A binder for this bacterial phosphoesterase faces a chemically mixed site. Exposed hydrophobic side chains sit beside loops rich in charged and polar groups, and covering both means replacing the hydrogen bonds those groups would otherwise make with water.

The target sequence is: MLVGVISDTHDNIFNTEKAIKVAQQKGCEILFHCGDLISPFMIPLLASFQKEVHLIVGNNQGDIALMYEHLKKYPWVKFHGEQAFLEIKGVNVAMVHYPKLAYVLAKSHEFDYVFCGHTHKFEVKEIGKALVVNPGEVLGKEGVPTMVVLDLTSKTWEKLDLL

The starting design, a 73-residue minibinder, is: QHPFIQFFSQDEWLEHLRFLAKQYRKEEKRGMTPEQKRNFRQILEYYLRAFRHRPGRFRRAVRLLRRLLRRFQ

The two are predicted to dock like this:
């Protein structure tokens, strides 16, 4: 099962649209967004993936009421709050925004994957049985914008530049 | 007051807005769909509403936002 992992879009609608198209072209069945979406108007853009999306907060505390109004329209976009703990076809996935918490979760031996963001820096790291993935930033302010495409079964992954 | 606006200084907001404006100008030259233009306008209007409760503190950011929004007149 192929999945896309993105983070730190920061209202860059153009790079976010590119990331969604890449995830679709690669045949990703799920898209994970590890926080810092910012405005509620990004929800319909994420929904254009048209398959399951898992979203958590970063530092975004925008208009919560307007965000929920958009989420009602797009039930395949699943908002989990500050973290998500998921089981996907026997694979245990955690999502948190901060890498420090991601490392703690990985050391618990409860998860096969921990997805994070925040630093705007790409990193993939094995900690115990867990693969900790920070896909870098979609924003592209700190460098080349990136995402990760990953096979949940084989743990093979690819870093992709969003040019 | 809007909690989102409290986390960034005016200089951080100006840097963010200038970066988004640069991205917009690049995509405008490549051809933008009406939906992309509408979405970007909605985001800028959202930011402007967030600043209206503290306009003195974010005077430069408000000025930049109003200049960017004139592109949609």
């Amino acid at each position: 099962m192929l999945v896309g992992v993105i983070s730190d879009t920061h209202d860059n609608i153009f790079n976010t649209e590119k990331a969604i198209k890449v995830a679709q072209q690669k045949g990703c069945e799920i898209l994970f967004h590890c926080g810092d979406l910012i405005s509620p108007f990004m929800i319909p853009l994420l929904a254009s993936f048209q398959k399951e999306v898992h979203l958590i907060v970063g530092n975004n505390q925008g208009d919560i009421a307007l965000m929920y109004e958009h989420l009602k329209k797009y039930p395949w976009v699943k908002f989990h709050g500050e973290q998500a703990f998921l089981e996907i076809k026997g694979v245990n996935v955690a999502m948190v925004h901060y890498p420090k918490l991601a490392y703690v979760l990985a050391k618990s031996h409860e998860f096969d994957y921990v997805f994070c963001g925040h630093t705007h820096k790409f990193e993939v790291k094995e900690i115990g049985k867990a693969l900790v993935v920070n896909p870098g930033e979609v924003l592209g302010k700190e460098g080349v914008p990136t995402m990760v495409v990953l096979d949940l079964t084989s743990k093979t992954w690819e870093k992709l530049d969003l040019l | 007051q809007h909690p989102f606006i409290q986390f960034f200084s005016q200089d951080e907001w100006l840097e963010h807005l200038r970066f988004l404006a640069k991205q917009y100008r690049k995509e405008e030259k490549r051809g933008m769909t009406p939906e992309q233009k509408r979405n970007f306008r909605q985001i800028l209007e959202y930011y402007l509403r967030a600043f209206r409760h503290r306009p003195g503190r974010f005077r430069r950011a408000v000025r930049l936002l109003r200049r960017l929004l004139r592109r949609f007149q």

All structures and outcomes here come from computer prediction, and none is measured. Each step mutates the template, meaning the best binder so far, and is compared with it.

We begin with Glu15 to Asp, Gln23 to Trp and Gln36 to His. Glu15 forms a salt bridge with the target's Lys141, Gln23 grazes its Asn12, Phe14 and Asn15, and Gln36 hydrogen-bonds to its Glu17. My read is probably a large loss in predicted affinity. No reliable pose emerges, so we can only guess that the shorter acid falls short or the bulky indole crowds the surface.

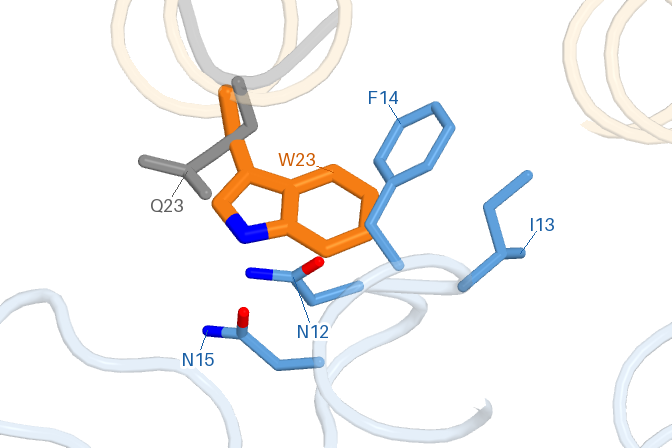
Gln23 to Trp is overlaid on the template's pose near target Asn12, Phe14 and Asn15, with the old side chain gray, the new one orange and the target blue. Each close-up shows one of several predicted models, with close polar atoms joined by dashes; the discussion ignores those that don't recur across predictions.

Next come Gln36 to Asn, Ile43 to Asn and Tyr46 to Ile. Gln36 bonds to target Glu17, and Ile43 rests on target Asp11. Tyr46 lies against the target's Ser39, Pro40, Phe41 and Asp63, hydrogen-bonding to the Asp63 backbone. Carrying these mutations, the binder is predicted to bind far worse, and its placement is uncertain. Isoleucine has neither tyrosine's broad ring nor its hydroxyl, which may contribute.

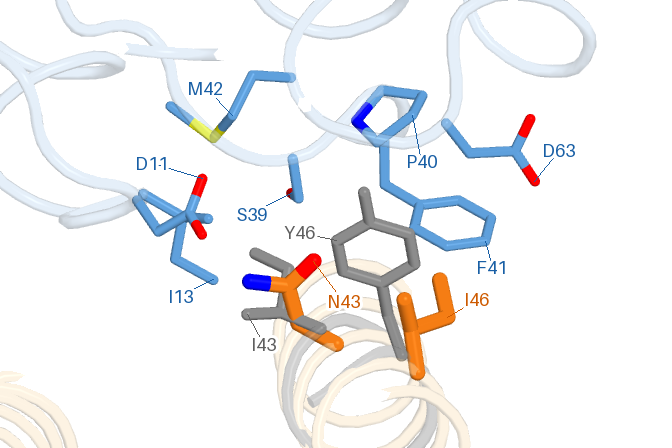
Tyr46 to Ile and Ile43 to Asn are overlaid on the template's pose beside target Asp11, Ser39, Phe41 and Asp63.

The third step combines Leu20 to Pro, Gln23 to Glu and Tyr46 to Asn. Leu20 covers the target's Asp11 and Asn12, Gln23 makes only glancing contact, and Tyr46 spans target Phe41 and Asp63. For predicted binding, the set is very harmful, again leaving no trustworthy pose. Proline lacks the backbone NH a helix needs, so distortion of the first helix is as plausible a cause as losing the tyrosine.

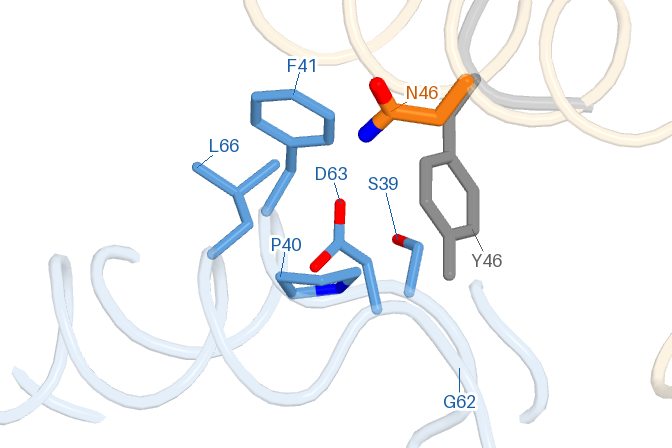
Tyr46 to Asn is overlaid on the template's pose near target Pro40, Phe41 and Asp63.

Now take Glu27 to Ala, Asn39 to Tyr and Gln42 to Met. These residues touch the target's Phe14, Ile13 and Phe41 respectively, and Glu27 also pairs with its Lys18. Our calculations indicate that the combination is roughly neutral toward complex formation, and the template stays. Each replacement keeps its hydrophobic partner. The salt bridge disappears, so it seems dispensable, unless the other mutations compensate.

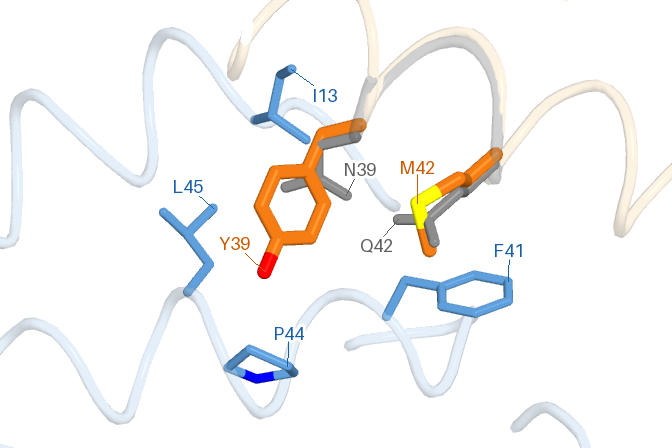
Asn39 to Tyr and Gln42 to Met are shown with target Ile13, Phe41, Pro44 and Leu45.

The fifth step makes His2 to Lys, Phe7 to Tyr and Tyr47 to Gly. His2 brushes target Asp63, Phe7 brushes target Asn59 and Gln61, and Tyr47 both covers and hydrogen-bonds to target Asp11. Here I expect a loss in affinity. Tyr7 settles against target Gln61, but Lys2 and Gly47 hold no stable contact. Glycine removes a partner for the aspartate and tends to weaken helices, making it the likeliest culprit.

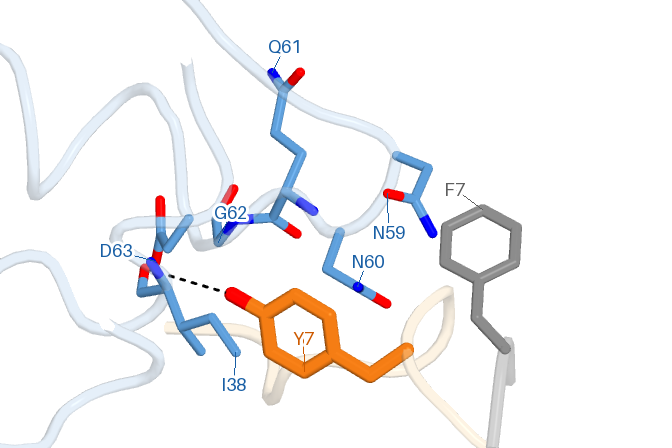
Phe7 to Tyr is shown beside target Asn59, Asn60 and Gln61.

Consider Phe40 to Glu, Tyr47 to Phe and Arg49 to Asn. Phe40 sits on the target's Ile13 and Phe14, Tyr47 bonds to its Asp11, and Arg49 skims its Phe41. This binder is predicted to bind much more weakly than the template, with no dependable pose. Putting a carboxylate against a greasy patch is probably costly, and so may be removing the hydroxyl that serves the target's aspartate.

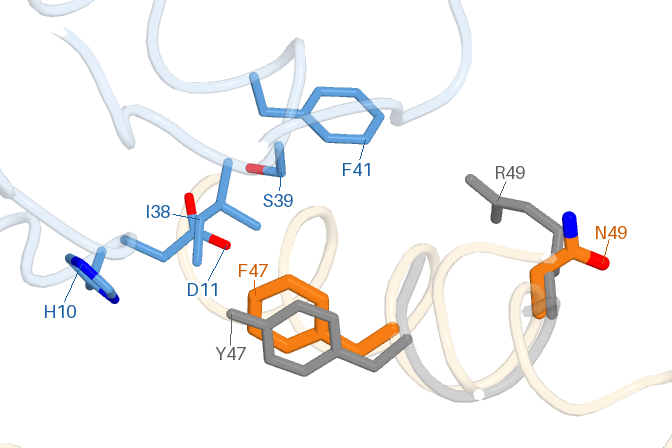
Tyr47 to Phe and Arg49 to Asn are overlaid on the template's pose near target Asp11, Ser39 and Phe41.

The seventh step brings Gln36 to Ile, Tyr46 to Leu and Arg49 to Phe, at positions facing target Glu17, the target's Phe41 and Asp63 region, and the edge of that Phe41. For binding, the modelled effect is severely harmful. Ile36 touches target Ile13, Phe14 and Glu17 but cannot hydrogen-bond, while Phe49 finds no lasting partner. Leu46 keeps target Ser39 and Phe41 but loses Pro40 and Asp63. Hydrophobic contact apparently does not repay the lost hydrogen bonds.

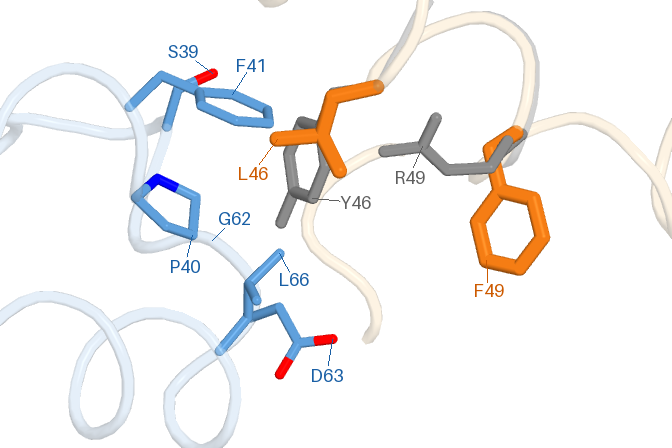
Tyr46 to Leu and Arg49 to Phe are shown with target Ser39, Pro40, Phe41 and Asp63.

Then come Phe8 to Tyr, His16 to Gln and Asn39 to Arg. Phe8 has no stable partner, His16 leans on target His10, and Asn39 on target Ile13. Our calculations indicate that these mutations favor complex formation, and all three enter the template. Tyr8 and Gln16 both hydrogen-bond to target His10, Tyr8 also meets target Asn60, and Arg39 reaches beyond target Ile13 to Leu45. Satisfying the histidine and extending the packing could both help, though we cannot divide the credit.

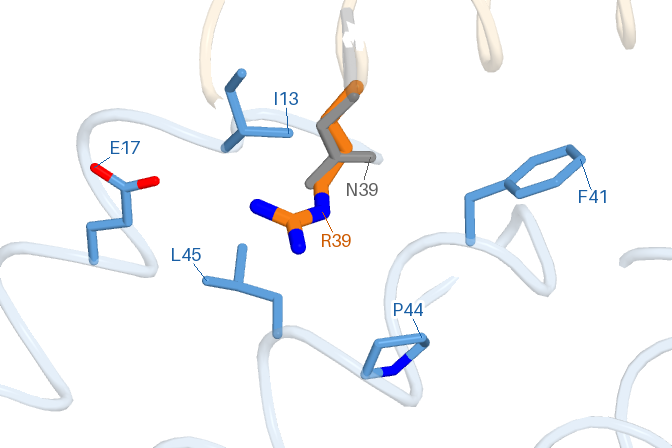
Asn39 to Arg is shown with target Ile13, Phe41 and Leu45.

On this template we try Phe4 to Tyr, Phe19 to Met and Glu27 to Asp. Phe4 lies along target Gln61, Gly62 and Asp63, Phe19 covers target Leu139, Gly140 and Lys141, and Glu27 touches target Phe14. My reading of the prediction is a probable drop in affinity. Tyr4 gains a backbone hydrogen bond with target Asp63 and Asp27 keeps its partner, but Met19 retains only the lysine. A flexible chain may cover that loop less well than a flat ring.

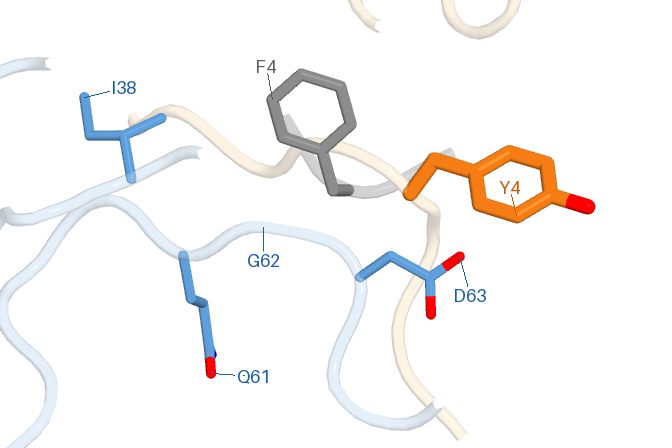
Phe4 to Tyr is shown beside target Gln61, Gly62 and Asp63.

The tenth step is Tyr8 to Phe, Gln16 to His and Tyr46 to Lys. The first two hydrogen-bond to target His10, and Tyr46 to the backbone of target Asp63. With these mutations, the binder is expected to bind far worse. Both bonds to the histidine vanish. Lys46 forms a salt bridge with target Asp63 but gives up Ser39, Pro40 and the backbone bond, suggesting that an opposite charge is no substitute for the tyrosine's fit.

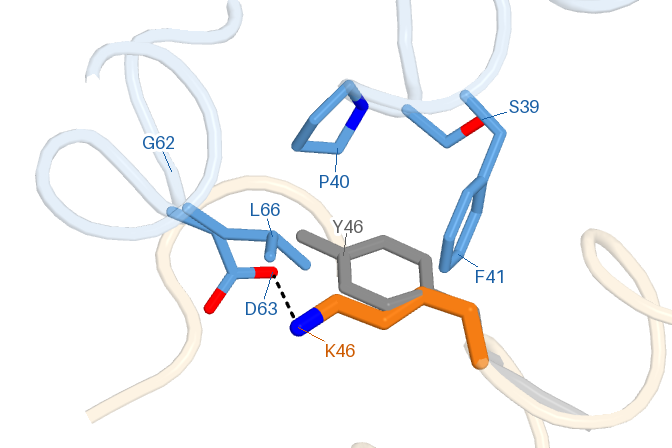
Tyr46 to Lys is shown with target Pro40, Phe41, Asp63 and Leu66.

Next are Phe19 to Thr, Gln36 to His and Ile43 to Glu. Phe19 covers the target's Lys141 loop, Gln36 contacts its Phe14 and Glu17, and Ile43 its Asp11. For predicted binding, this trio is strongly detrimental. His36 preserves the glutamine's contacts, but Glu43 places a negative charge beside target Asp11, which should repel it. Thr19 also loses target Gly140, and the binder's Glu15 loses its salt bridge.

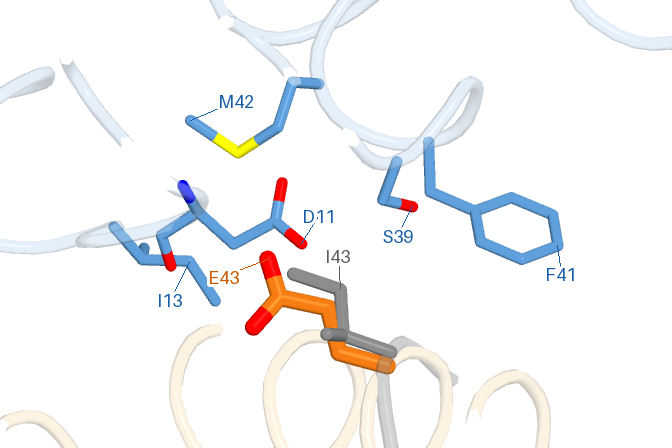
Ile43 to Glu is shown near target Asp11 and Ile13.

Now consider Phe19 to Val, Glu27 to Lys and Gln42 to Phe, whose original side chains touch the target's Lys141 loop, Phe14 and Phe41 respectively. The calculations indicate that this set strongly disfavors the complex. Lys27 and Phe42 keep those partners. Val19, like threonine, misses target Gly140, and the binder's Glu15 salt bridge breaks again. Short side chains branched at the beta carbon may fit this loop poorly, and they suit helices poorly too.

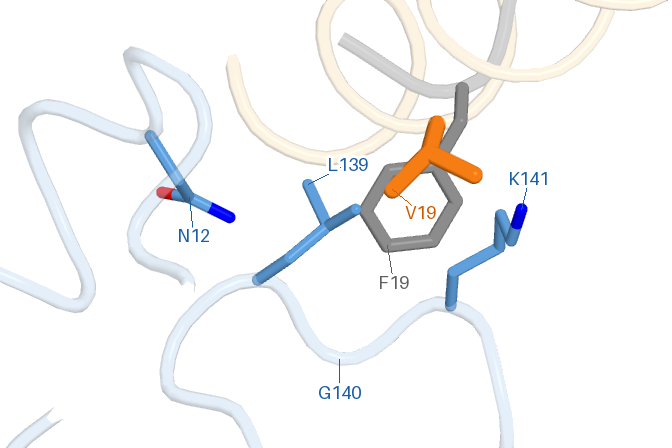
Phe19 to Val is shown against target Leu139, Gly140 and Lys141.

The thirteenth step makes Phe4 to Arg, Phe19 to Gln and Tyr47 to Arg. Phe4 lines the target's Gln61 to Asp63 stretch, Phe19 its Lys141 loop, and Tyr47 bonds to its Asp11. My read is that predicted affinity probably falls. Arg4 makes only faint contact, yet Gln19 keeps all of phenylalanine's partners, and Arg47 forms a salt bridge with target Asp11 and bonds to the His10 backbone. These contacts do not readily explain the loss, though every mutation removes an aromatic ring.

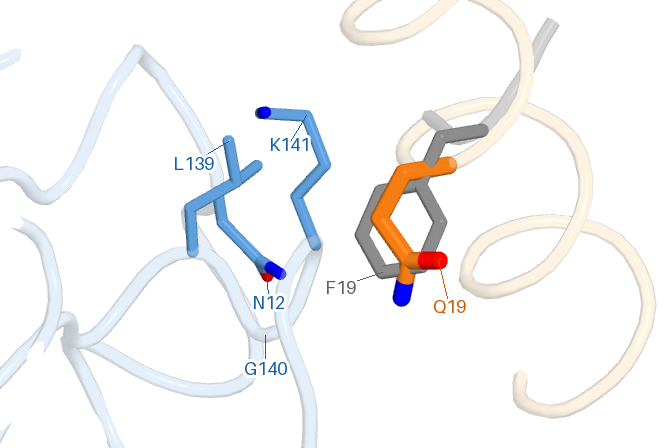
Phe19 to Gln is shown against target Leu139, Gly140 and Lys141.

Phe4 to Arg appears again, now with Phe7 to Gly and Glu27 to Met. Phe4 lies on the target's Gln61 to Asp63 stretch, Phe7 grazes its Asn59 and Asn60, and Glu27 touches its Phe14. Carrying these, the binder is predicted to bind better, and it becomes the template. Arg4 now bonds through its backbone to target Asp63, the binder's Gln6 pairs backbone to backbone with target Gln61, and its Ile5 meets target Ile38. Gly7 still makes little contact but may let the loop settle, which could explain why Arg4 behaves differently here. Met27 offers target Phe14 an uncharged neighbor.

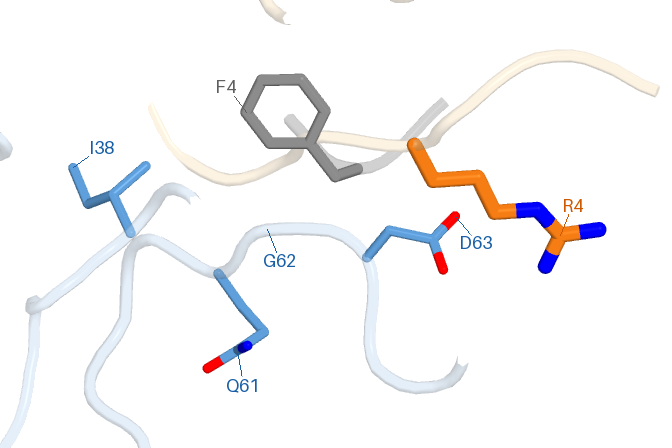
Phe4 to Arg is shown with target Ile38, Gln61, Gly62 and Asp63.

From there we try Arg4 to Gly, Phe19 to Ile and Gln42 to Met. Arg4 bonds to target Asp63, Phe19 covers the target's Lys141 loop, and Gln42 touches its Phe41. For computed binding, the mutations are very damaging. Gly4 loses its hydrogen bonds, as do the binder's Gln6 and Tyr8 backbones, while Ile19 misses target Gly140. Met42 keeps its partner and was part of a neutral step earlier, so suspicion falls on a loosened loop and another beta-branched residue at 19.

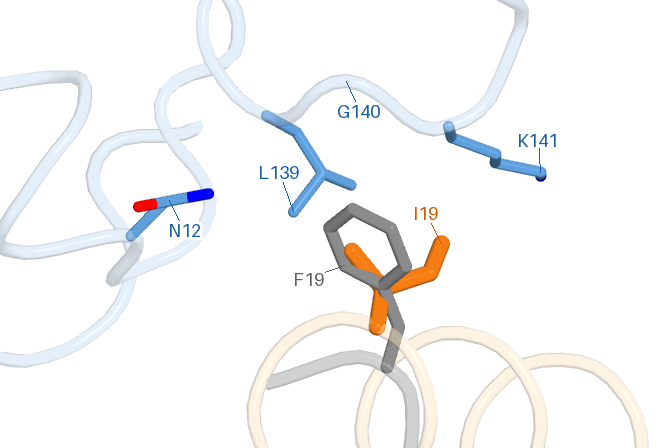
Phe19 to Ile is shown against target Leu139, Gly140 and Lys141.

Now come Gln6 to Val, Asp11 to Ala and Leu65 to Ala. Gln6 pairs with the backbone of target Gln61, while the binder's own Asp11 and Leu65 have no stable target contact. Our calculations indicate that the set heavily disfavors binding. Val6 keeps the backbone bond, and neither alanine engages the target. The binder's Ile5 and Trp13 lose contacts, but the interface hardly accounts for so large a drop. Perhaps the alanines weaken the binder's own fold.

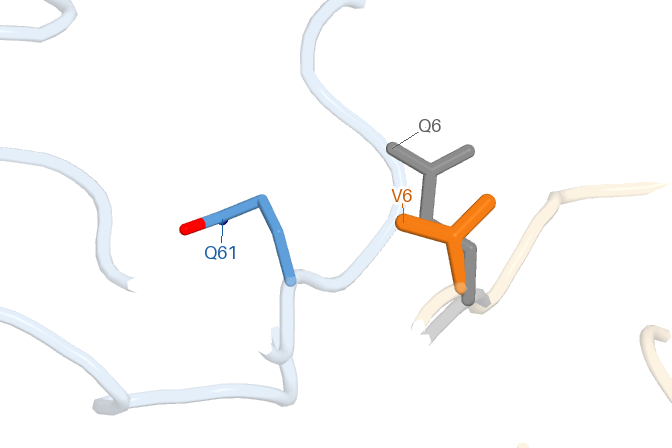
Gln6 to Val is shown beside target Gln61.

Take Gln6 to Leu, Tyr8 to Phe and Gln16 to Glu. Gln6 bonds to the backbone of target Gln61, Tyr8 contacts target His10 and Asn60, and Gln16 hydrogen-bonds to that histidine. I read this as a probable loss in predicted affinity. Glu16 keeps its bond and adds a salt bridge to target Lys141, and Leu6 and Phe8 both touch target Ile38. However, the backbone hydrogen bonds from binder positions 4, 6 and 8 disappear, which may outweigh those gains.

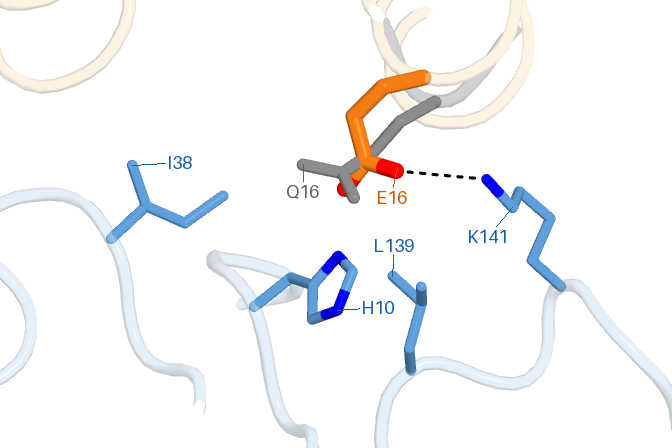
Gln16 to Glu is shown with target His10 and Lys141.

The best design overall carries Phe4 to Arg, Phe7 to Gly, Phe8 to Tyr, His16 to Gln, Glu27 to Met and Asn39 to Arg. It is predicted to bind far better than the start, with a confidently modelled interface.

Its sequence is: QHPRIQGYSQDEWLEQLRFLAKQYRKMEKRGMTPEQKRRFRQILEYYLRAFRHRPGRFRRAVRLLRRLLRRFQ

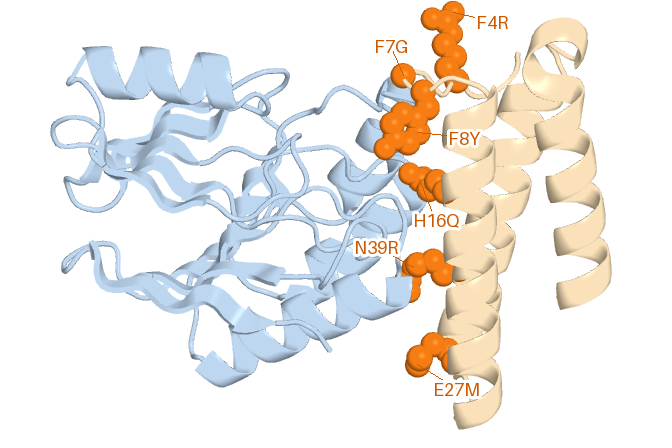
The whole final complex has the target in pale blue and the binder in pale orange, with side chains that differ from the start as orange spheres.

Since mutations always come in groups, these lessons are inferences. The predictions favor aromatic rings at three binder positions: Tyr46 across target Ser39 to Phe41 with a hydrogen bond to the Asp63 backbone, Tyr47 bonding to target Asp11, and Phe19 over target Leu139 to Lys141. Every variant replacing one of them fares worse.

They also favor an N-terminal loop that lays its backbone along target Asn60 to Asp63, as it does with Arg4, Gln6, Gly7 and Tyr8, and a hydrogen-bonding Gln16 at target His10. Around the target's Ile13, Phe14 and Leu45, side chains with nonpolar length, such as Met27 and Arg39, appear suitable, with Gln36 bonding to its Glu17 and Glu15 pairing with its Lys141 farther along the site.

The predictions argue against acids at binder positions 40 and 43, beta-branched residues at 19, proline or glycine within the contacting helices, and trading a well-fitted ring or backbone hydrogen bonds for a new salt bridge.